# Reshaping a nanobody against the thioesterase PaaI

We start with a nanobody that lies against the strands and neighboring loops of its target, the acyl-coenzyme A thioesterase PaaI from Pelotomaculum. All the structures and binding outcomes we discuss are computational predictions, not measurements.

The target: MPDMEKIKEKISTDPFASMLGVRFDELGEGYVKLSMQVRDDMLNFNGSMHGGVIFSFADIAFSAASNSHGTVAVALHADITYLKAVPPGSTLIATGVEKNRTRRTGLYSINIDDADGNHIAVFQGVVYRMDQPLF

The starting nanobody, numbered sequentially: EVQLVESGGGLVQAGGSLRLSCAASGFTVPPDLPTWYRQAPGKEREWVAAIDDDGRSFYADSVKGRFTISRDNSKNTVYLQMNSLKPEDTAVYYCNVRVLEGIIRSRYYWGQGTQVTVSS

Modelled complex:
Amino acid sequence: MPDMEKIKEKISTDPFASMLGVRFDELGEGYVKLSMQVRDDMLNFNGSMHGGVIFSFADIAFSAASNSHGTVAVALHADITYLKAVPPGSTLIATGVEKNRTRRTGLYSINIDDADGNHIAVFQGVVYRMDQPLF
Amino acid sequence: EVQLVESGGGLVQAGGSLRLSCAASGFTVPPDLPTWYRQAPGKEREWVAAIDDDGRSFYADSVKGRFTISRDNSKNTVYLQMNSLKPEDTAVYYCNVRVLEGIIRSRYYWGQGTQVTVSS
């Protein structure tokens, strides 16, 4: 059985997550909770958080949850629905749960909320599972 | 008014079992992701288990295989069945629920906690 401590260590050293300042608050098999501070360099020209950064944050949660079993999983499909604009200074929280898993596929749902209780975005993703250990 | 009431804690010998309940009232829809947390004296609160609206359950590594989270939507109650209890499971156990309030808002509610003490 894969060692969850080693899995968590590998997943949390993601260079892109580090660049965005993502914190890996909770991790279990098929479950993740992340947080991130909104910075000024993440804003679009209208002063709201760039949708691409929100997608990236959700995608990091999706990657963490889908690889939490210790098997390499790569994205096949992802979609996001944006519900509310995010002003500067907000804290975002991503909560990801596994909805279904087969030998070859996994389905994940990621909710993005802010600290004030606003629903920011909902994300769904499908992975292909490669029969290859993460390490 | 929304309320969460935990119950079922107590003193138990190592190897024993307890079943915690978190009864929810005042909600107009079932909570989205009921979650159990625990906090031992002098330690940070730690995540234990979660259950989604489809009944899929998720566990922290330290409790996987020993604890089972479940829910009964007809009673608006979430359960934590704790088997093979160890002294290190001693903590105050809290339930936390997320409630969707319309399409763009959510709120998190916490119970007051229930003490679990596992003696060797």

The nanobody's framework residues Tyr37 and Trp47 rest against the target's Glu26. CDR2 gathers aspartates around the target's Lys99, while CDR3 runs alongside the target's Asp113 and its Gly117–His119 loop. We swap only nanobody residues, comparing each design with the best so far, the reference.

## Glutamate at 52, phenylalanine at 100

We put glutamate in place of Asp52, which forms a salt bridge with the target's Lys99, and phenylalanine in place of Leu100, which leans on the target's His119. The calculation strongly disfavors the pair and finds no reliable pose. Either larger side chain might crowd its site.

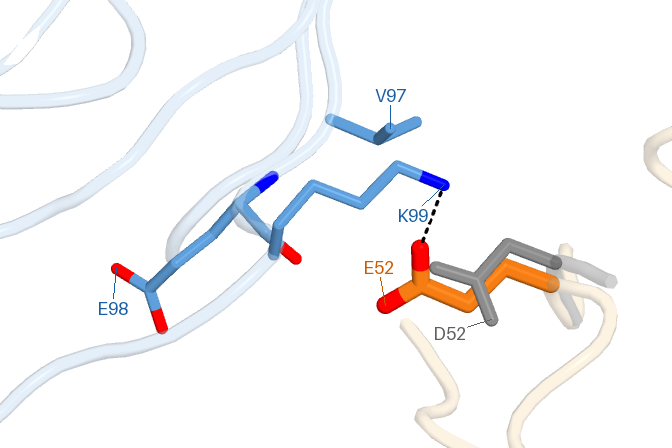
Glutamate in place of Asp52 near the target's Val97, Glu98 and Lys99, with the old side chain gray, the new one orange and target residues blue. These views use one predicted model apiece and draw its polar contacts as dashes; the description keeps to bonds found in a majority of the models.

## Glutamine at 33, histidine at 106

Here glutamine goes in place of Leu33, which touches the target's Val97, and histidine in place of Ser106, which hydrogen-bonds to the backbone of the target's Gly117. Predicted affinity is far lower, and the placement is uncertain. Lost hydrophobic contact or added bulk could be responsible.

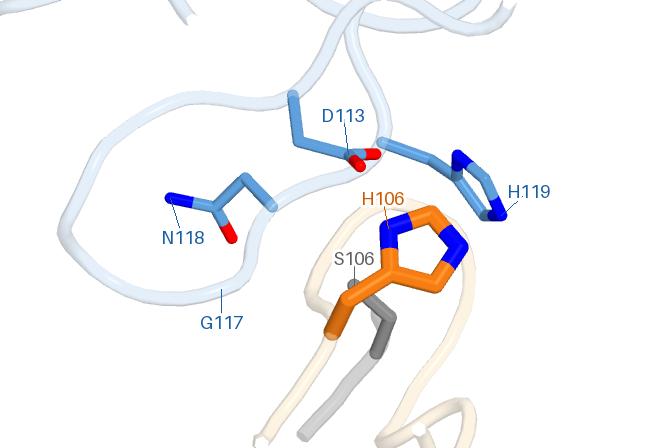
Histidine in place of Ser106, overlaid on the earlier pose, near the target's Asp113 and Gly117–His119.

## Glutamate at 53, lysine at 105

Now take glutamate in place of Asp53, another partner of the target's Lys99, and lysine in place of Arg105, which hydrogen-bonds to the target's Asn118 and Asp116 backbone. This is computed to be favorable, and both swaps enter the reference. Glu53 keeps the salt bridge, but the nanobody's Asp54 loses its own, and Lys105 only grazes the target. The contacts do not explain the gain.

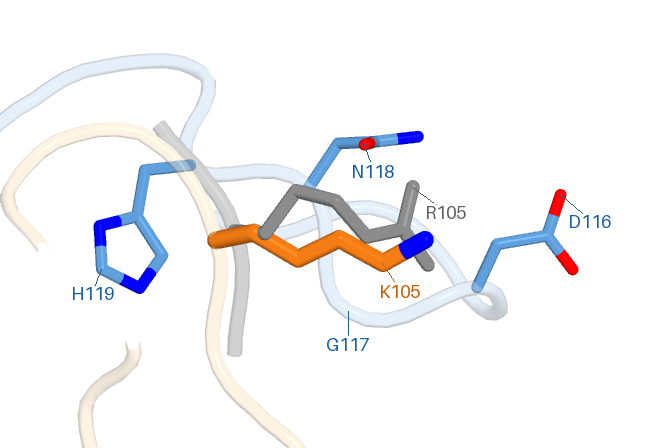
Lysine in place of Arg105 beside the target's Asp116–His119.

## Proline at 33

Consider proline in place of Leu33, the neighbor of the target's Val97. It is predicted to be strongly deleterious, leaving no dependable pose. Proline shortens the hydrophobic reach and constrains the backbone, and either could matter.

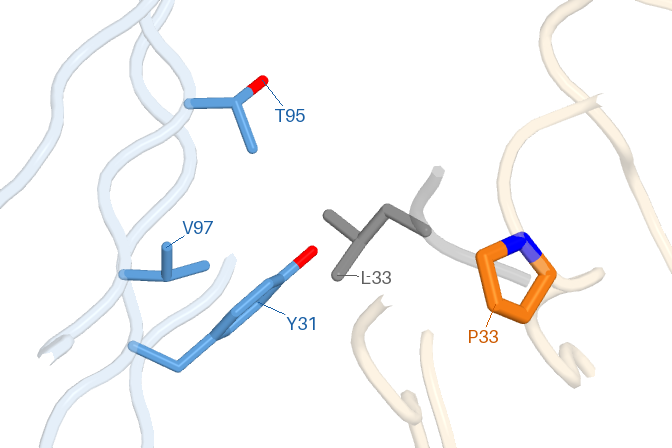
Proline in place of Leu33, overlaid on the earlier pose, near the target's Tyr31, Thr95 and Val97.

## Valine at 106

We try valine in place of Ser106, which in this reference hydrogen-bonds to the target's Gly117 and His119. The calculation favors it, so it joins the reference. Val106 keeps the backbone bond to Gly117 and nestles against the target's Asp113 and Gly117–His119. Elsewhere, the nanobody's Arg98, Leu100 and Ile104 gain contact with the target's Asn111, His119 and Leu83, respectively. A compact, branched side chain seems to fill this spot and settle CDR3.

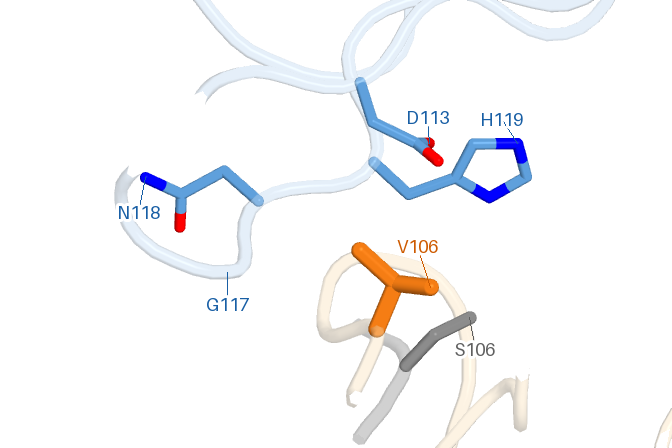
Valine in place of Ser106 beside the target's Asp113 and Gly117–His119.

## Methionine at 58, tyrosine at 106

This design has methionine in place of Phe58, which covers the target's Gly30, Tyr31, Val97 and Glu98, and tyrosine in place of Val106, beside the target's Gly117 loop. Predicted affinity is much lower, with no convincing complex. Losing one flat ring may hurt, as may squeezing in another.

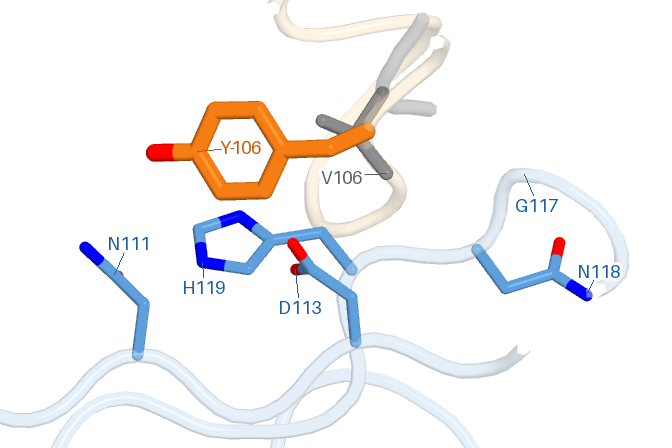
Tyrosine in place of Val106, overlaid on the earlier pose, near the target's Asn111, Asp113 and Gly117–His119.

## Aspartate at 98, phenylalanine at 103

The nanobody's Arg98 forms a salt bridge with the target's Asp113 and contacts Asn111 and His119, while its Ile103 backbone bonds to that same histidine. We put aspartate in place of Arg98 and phenylalanine in place of Ile103. The result is computed to be very unfavorable, without a trustworthy pose. Repulsion from Asp113 is plausible, though the phenylalanine may contribute.

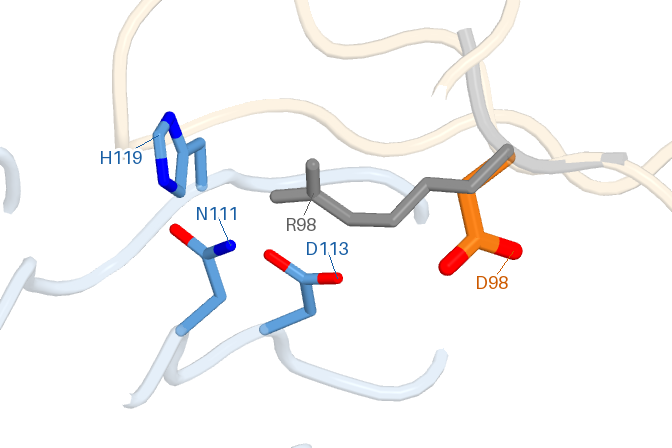
Aspartate in place of Arg98, overlaid on the earlier pose, near the target's Asn111, Asp113 and His119.

## Isoleucine at 100, asparagine at 103

Next come isoleucine in place of Leu100 and asparagine in place of Ile103, both positions that contact the target's His119. The calculation disfavors them. Ile100 still meets His119, but Asn103 loses the backbone bond, and the nanobody's Arg98 lets go of Asn111, Asp113 and His119. The disturbance apparently spreads through CDR3.

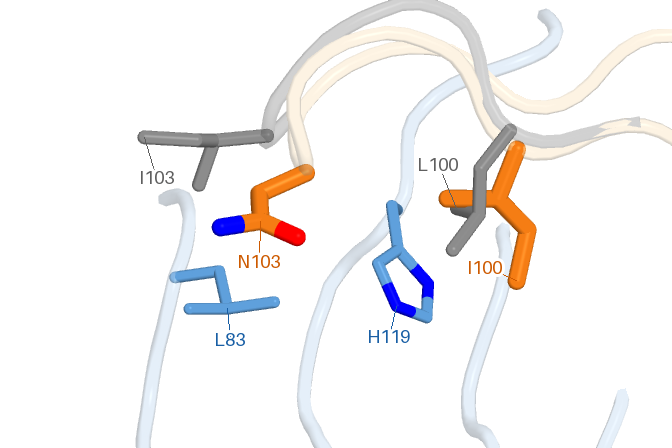
Isoleucine in place of Leu100 and asparagine in place of Ile103 near the target's Leu83 and His119.

## Phenylalanine at 104

What about phenylalanine in place of Ile104, which touches the target's Leu83 and pairs backbones with His119? The swap is predicted to be neutral, and the reference keeps isoleucine. Both contacts persist, suggesting that the ring finds room but adds little.

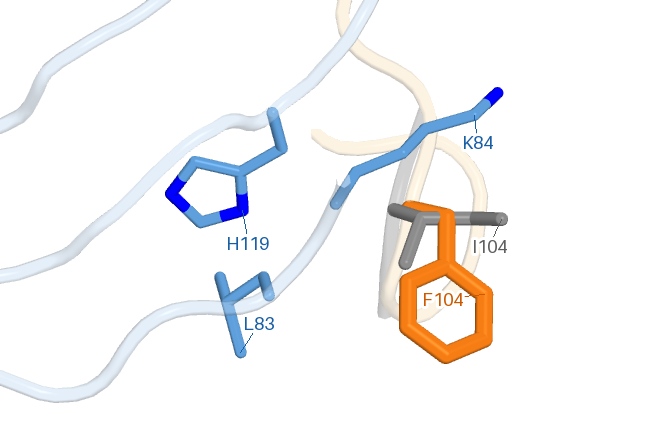
Phenylalanine in place of Ile104 near the target's Leu83, Lys84 and His119.

## Glutamine at 33, tyrosine at 106

We combine glutamine in place of Leu33, against the target's Val97, with tyrosine in place of Val106, against its Gly117 loop. The design is strongly disfavored by the calculation and cannot be placed reliably. Each swap has fared badly with another partner, but neither has been tested alone.

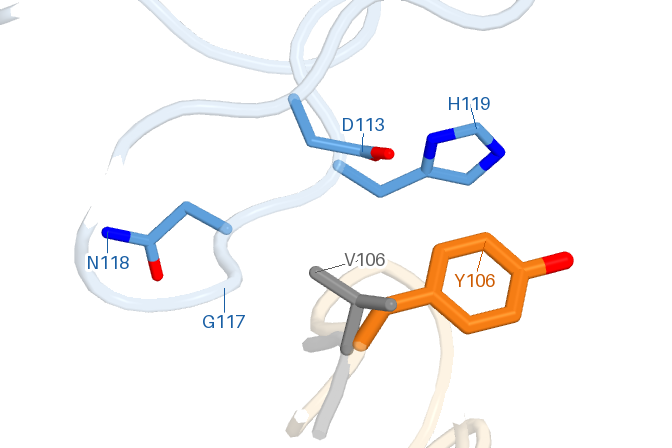
Tyrosine in place of Val106 near the target's Asp113 and Gly117–His119.

## Leucine at 98, histidine at 100

Now leucine goes in place of Arg98, the partner of the target's Asp113, and histidine in place of Leu100, beside the target's His119. Predicted affinity is far lower, and no clear pose emerges. Leucine cannot form the salt bridge, a likely cost that we cannot separate from the histidine's effect.

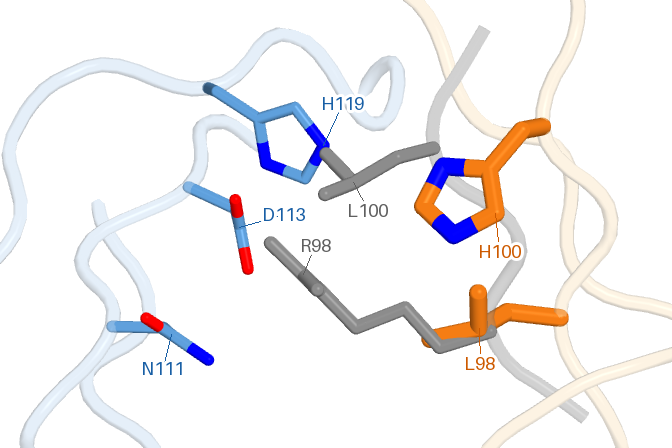
Leucine in place of Arg98 and histidine in place of Leu100 near the target's Asn111, Asp113 and His119.

## Asparagine at 98, leucine at 106

Take asparagine in place of Arg98 and leucine in place of Val106, both of which touch the target's Asp113 and His119. This is predicted to be highly deleterious, with the pose left in doubt. Asparagine lacks arginine's charge and reach, and leucine may overfill valine's niche.

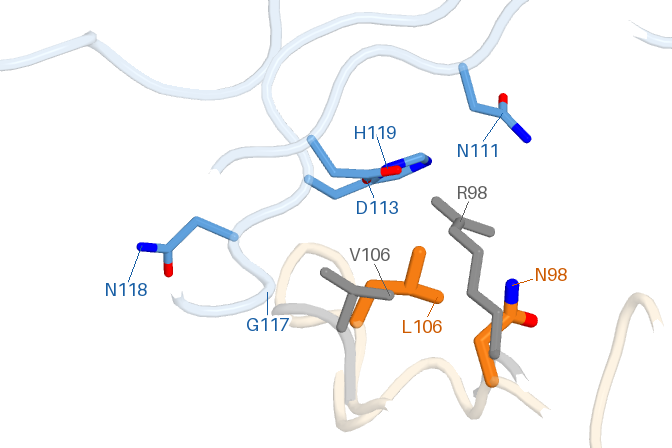
Asparagine in place of Arg98 and leucine in place of Val106 near the target's Asn111, Asp113 and Gly117–His119.

## Glutamate at 52, serine at 100

We return to glutamate in place of Asp52, at the target's Lys99, now with serine in place of Leu100, at its His119. The pair is computed to be very unfavorable. Glu52 keeps the salt bridge and touches the target's Val97, but the nanobody's Glu53 loses Lys99. Ser100 scarcely reaches His119, and the nanobody's Ile103 loses its bond there. Both patches appear to suffer.

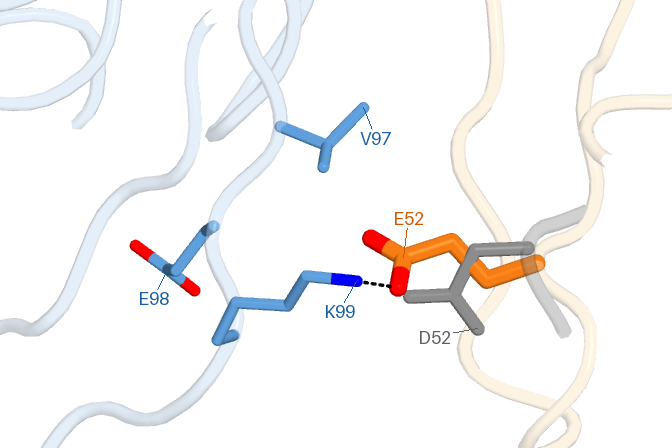
Glutamate in place of Asp52 beside the target's Val97, Glu98 and Lys99.

## Glutamine at 100, threonine at 104

Here we have glutamine in place of Leu100, against the target's His119, and threonine in place of Ile104, which meets the target's Leu83 and His119. Predicted affinity is higher, and both swaps pass into the reference. Gln100 still leans on His119 and adds a hydrogen bond to it. Thr104 retains the old contacts and also touches the target's Lys84. Polar groups may suit this edge, though we cannot divide the credit.

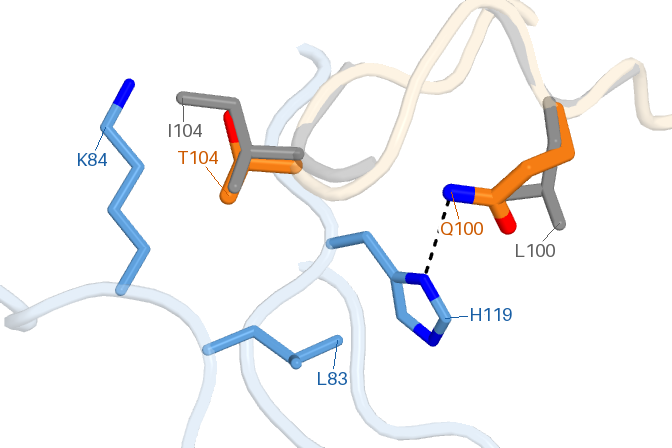
Glutamine in place of Leu100 and threonine in place of Ile104 near the target's Leu83, Lys84 and His119.

## Alanine at 106

We put alanine in place of Val106, which fits against the target's Asp113 and Gly117–His119. The calculation disfavors it. The backbone bond to Gly117 survives, but the side-chain contacts disappear, and the nanobody's Thr104 parts from the target's Leu83 and Lys84. Valine's bulk probably helps seat the loop.

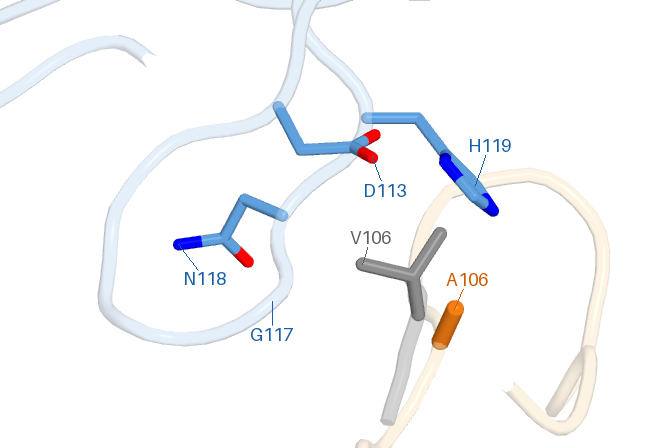
Alanine in place of Val106 near the target's Asp113 and Gly117–His119.

## Glutamate at 58

Consider glutamate in place of Phe58, which now covers the target's Gly30, Tyr31 and Val97. It is predicted to be severely deleterious, and no credible pose is found. A charge probably makes a poor substitute for a ring on this largely nonpolar patch.

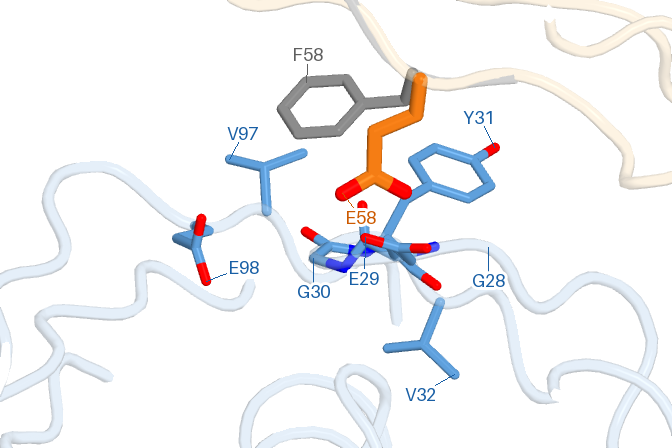
Glutamate in place of Phe58, overlaid on the earlier pose, near the target's Gly28–Val32, Val97 and Glu98.

## What this target asks of a binder

The best design carries Glu53, Gln100, Thr104, Lys105 and Val106. Its interface is modelled with confidence, and its predicted affinity is far higher than at the start.

Its sequence: EVQLVESGGGLVQAGGSLRLSCAASGFTVPPDLPTWYRQAPGKEREWVAAIDEDGRSFYADSVKGRFTISRDNSKNTVYLQMNSLKPEDTAVYYCNVRVQEGITKVRYYWGQGTQVTVSS

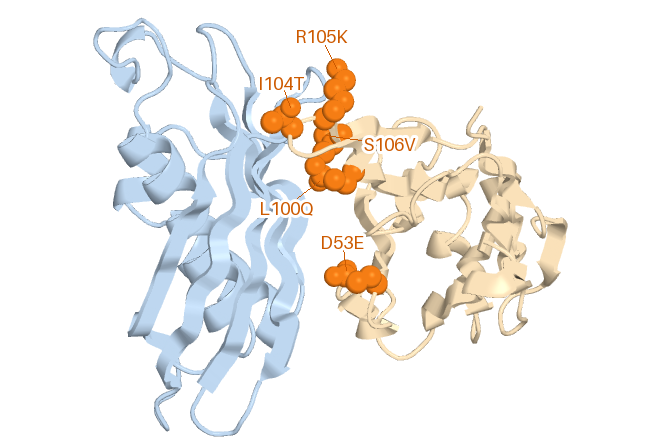
The final complex, with the target pale blue, the nanobody pale orange and side chains changed from the start as orange spheres.

The predictions favor hydrophobic cover for the target's Tyr31 and Val97, supplied by the nanobody's Phe58 and Leu33. They favor keeping charges paired: the nanobody's Asp52, Glu53 and Asp54 all reach the target's Lys99 in the final model, and its Arg98 meets the target's Asp113. The framework contacts around the target's Glu26 persist but are untested.

Along the target's Gly117–His119 loop, they favor backbone hydrogen bonds from nanobody positions 104 and 106, with valine at 106 and the combination of glutamine at 100 and threonine at 104.

They disfavor proline at nanobody position 33, glutamate at 58 and alanine at 106. On evidence from paired swaps only, they also argue against lengthening Asp52, replacing Arg98 or Ile103, and putting anything larger than valine at 106.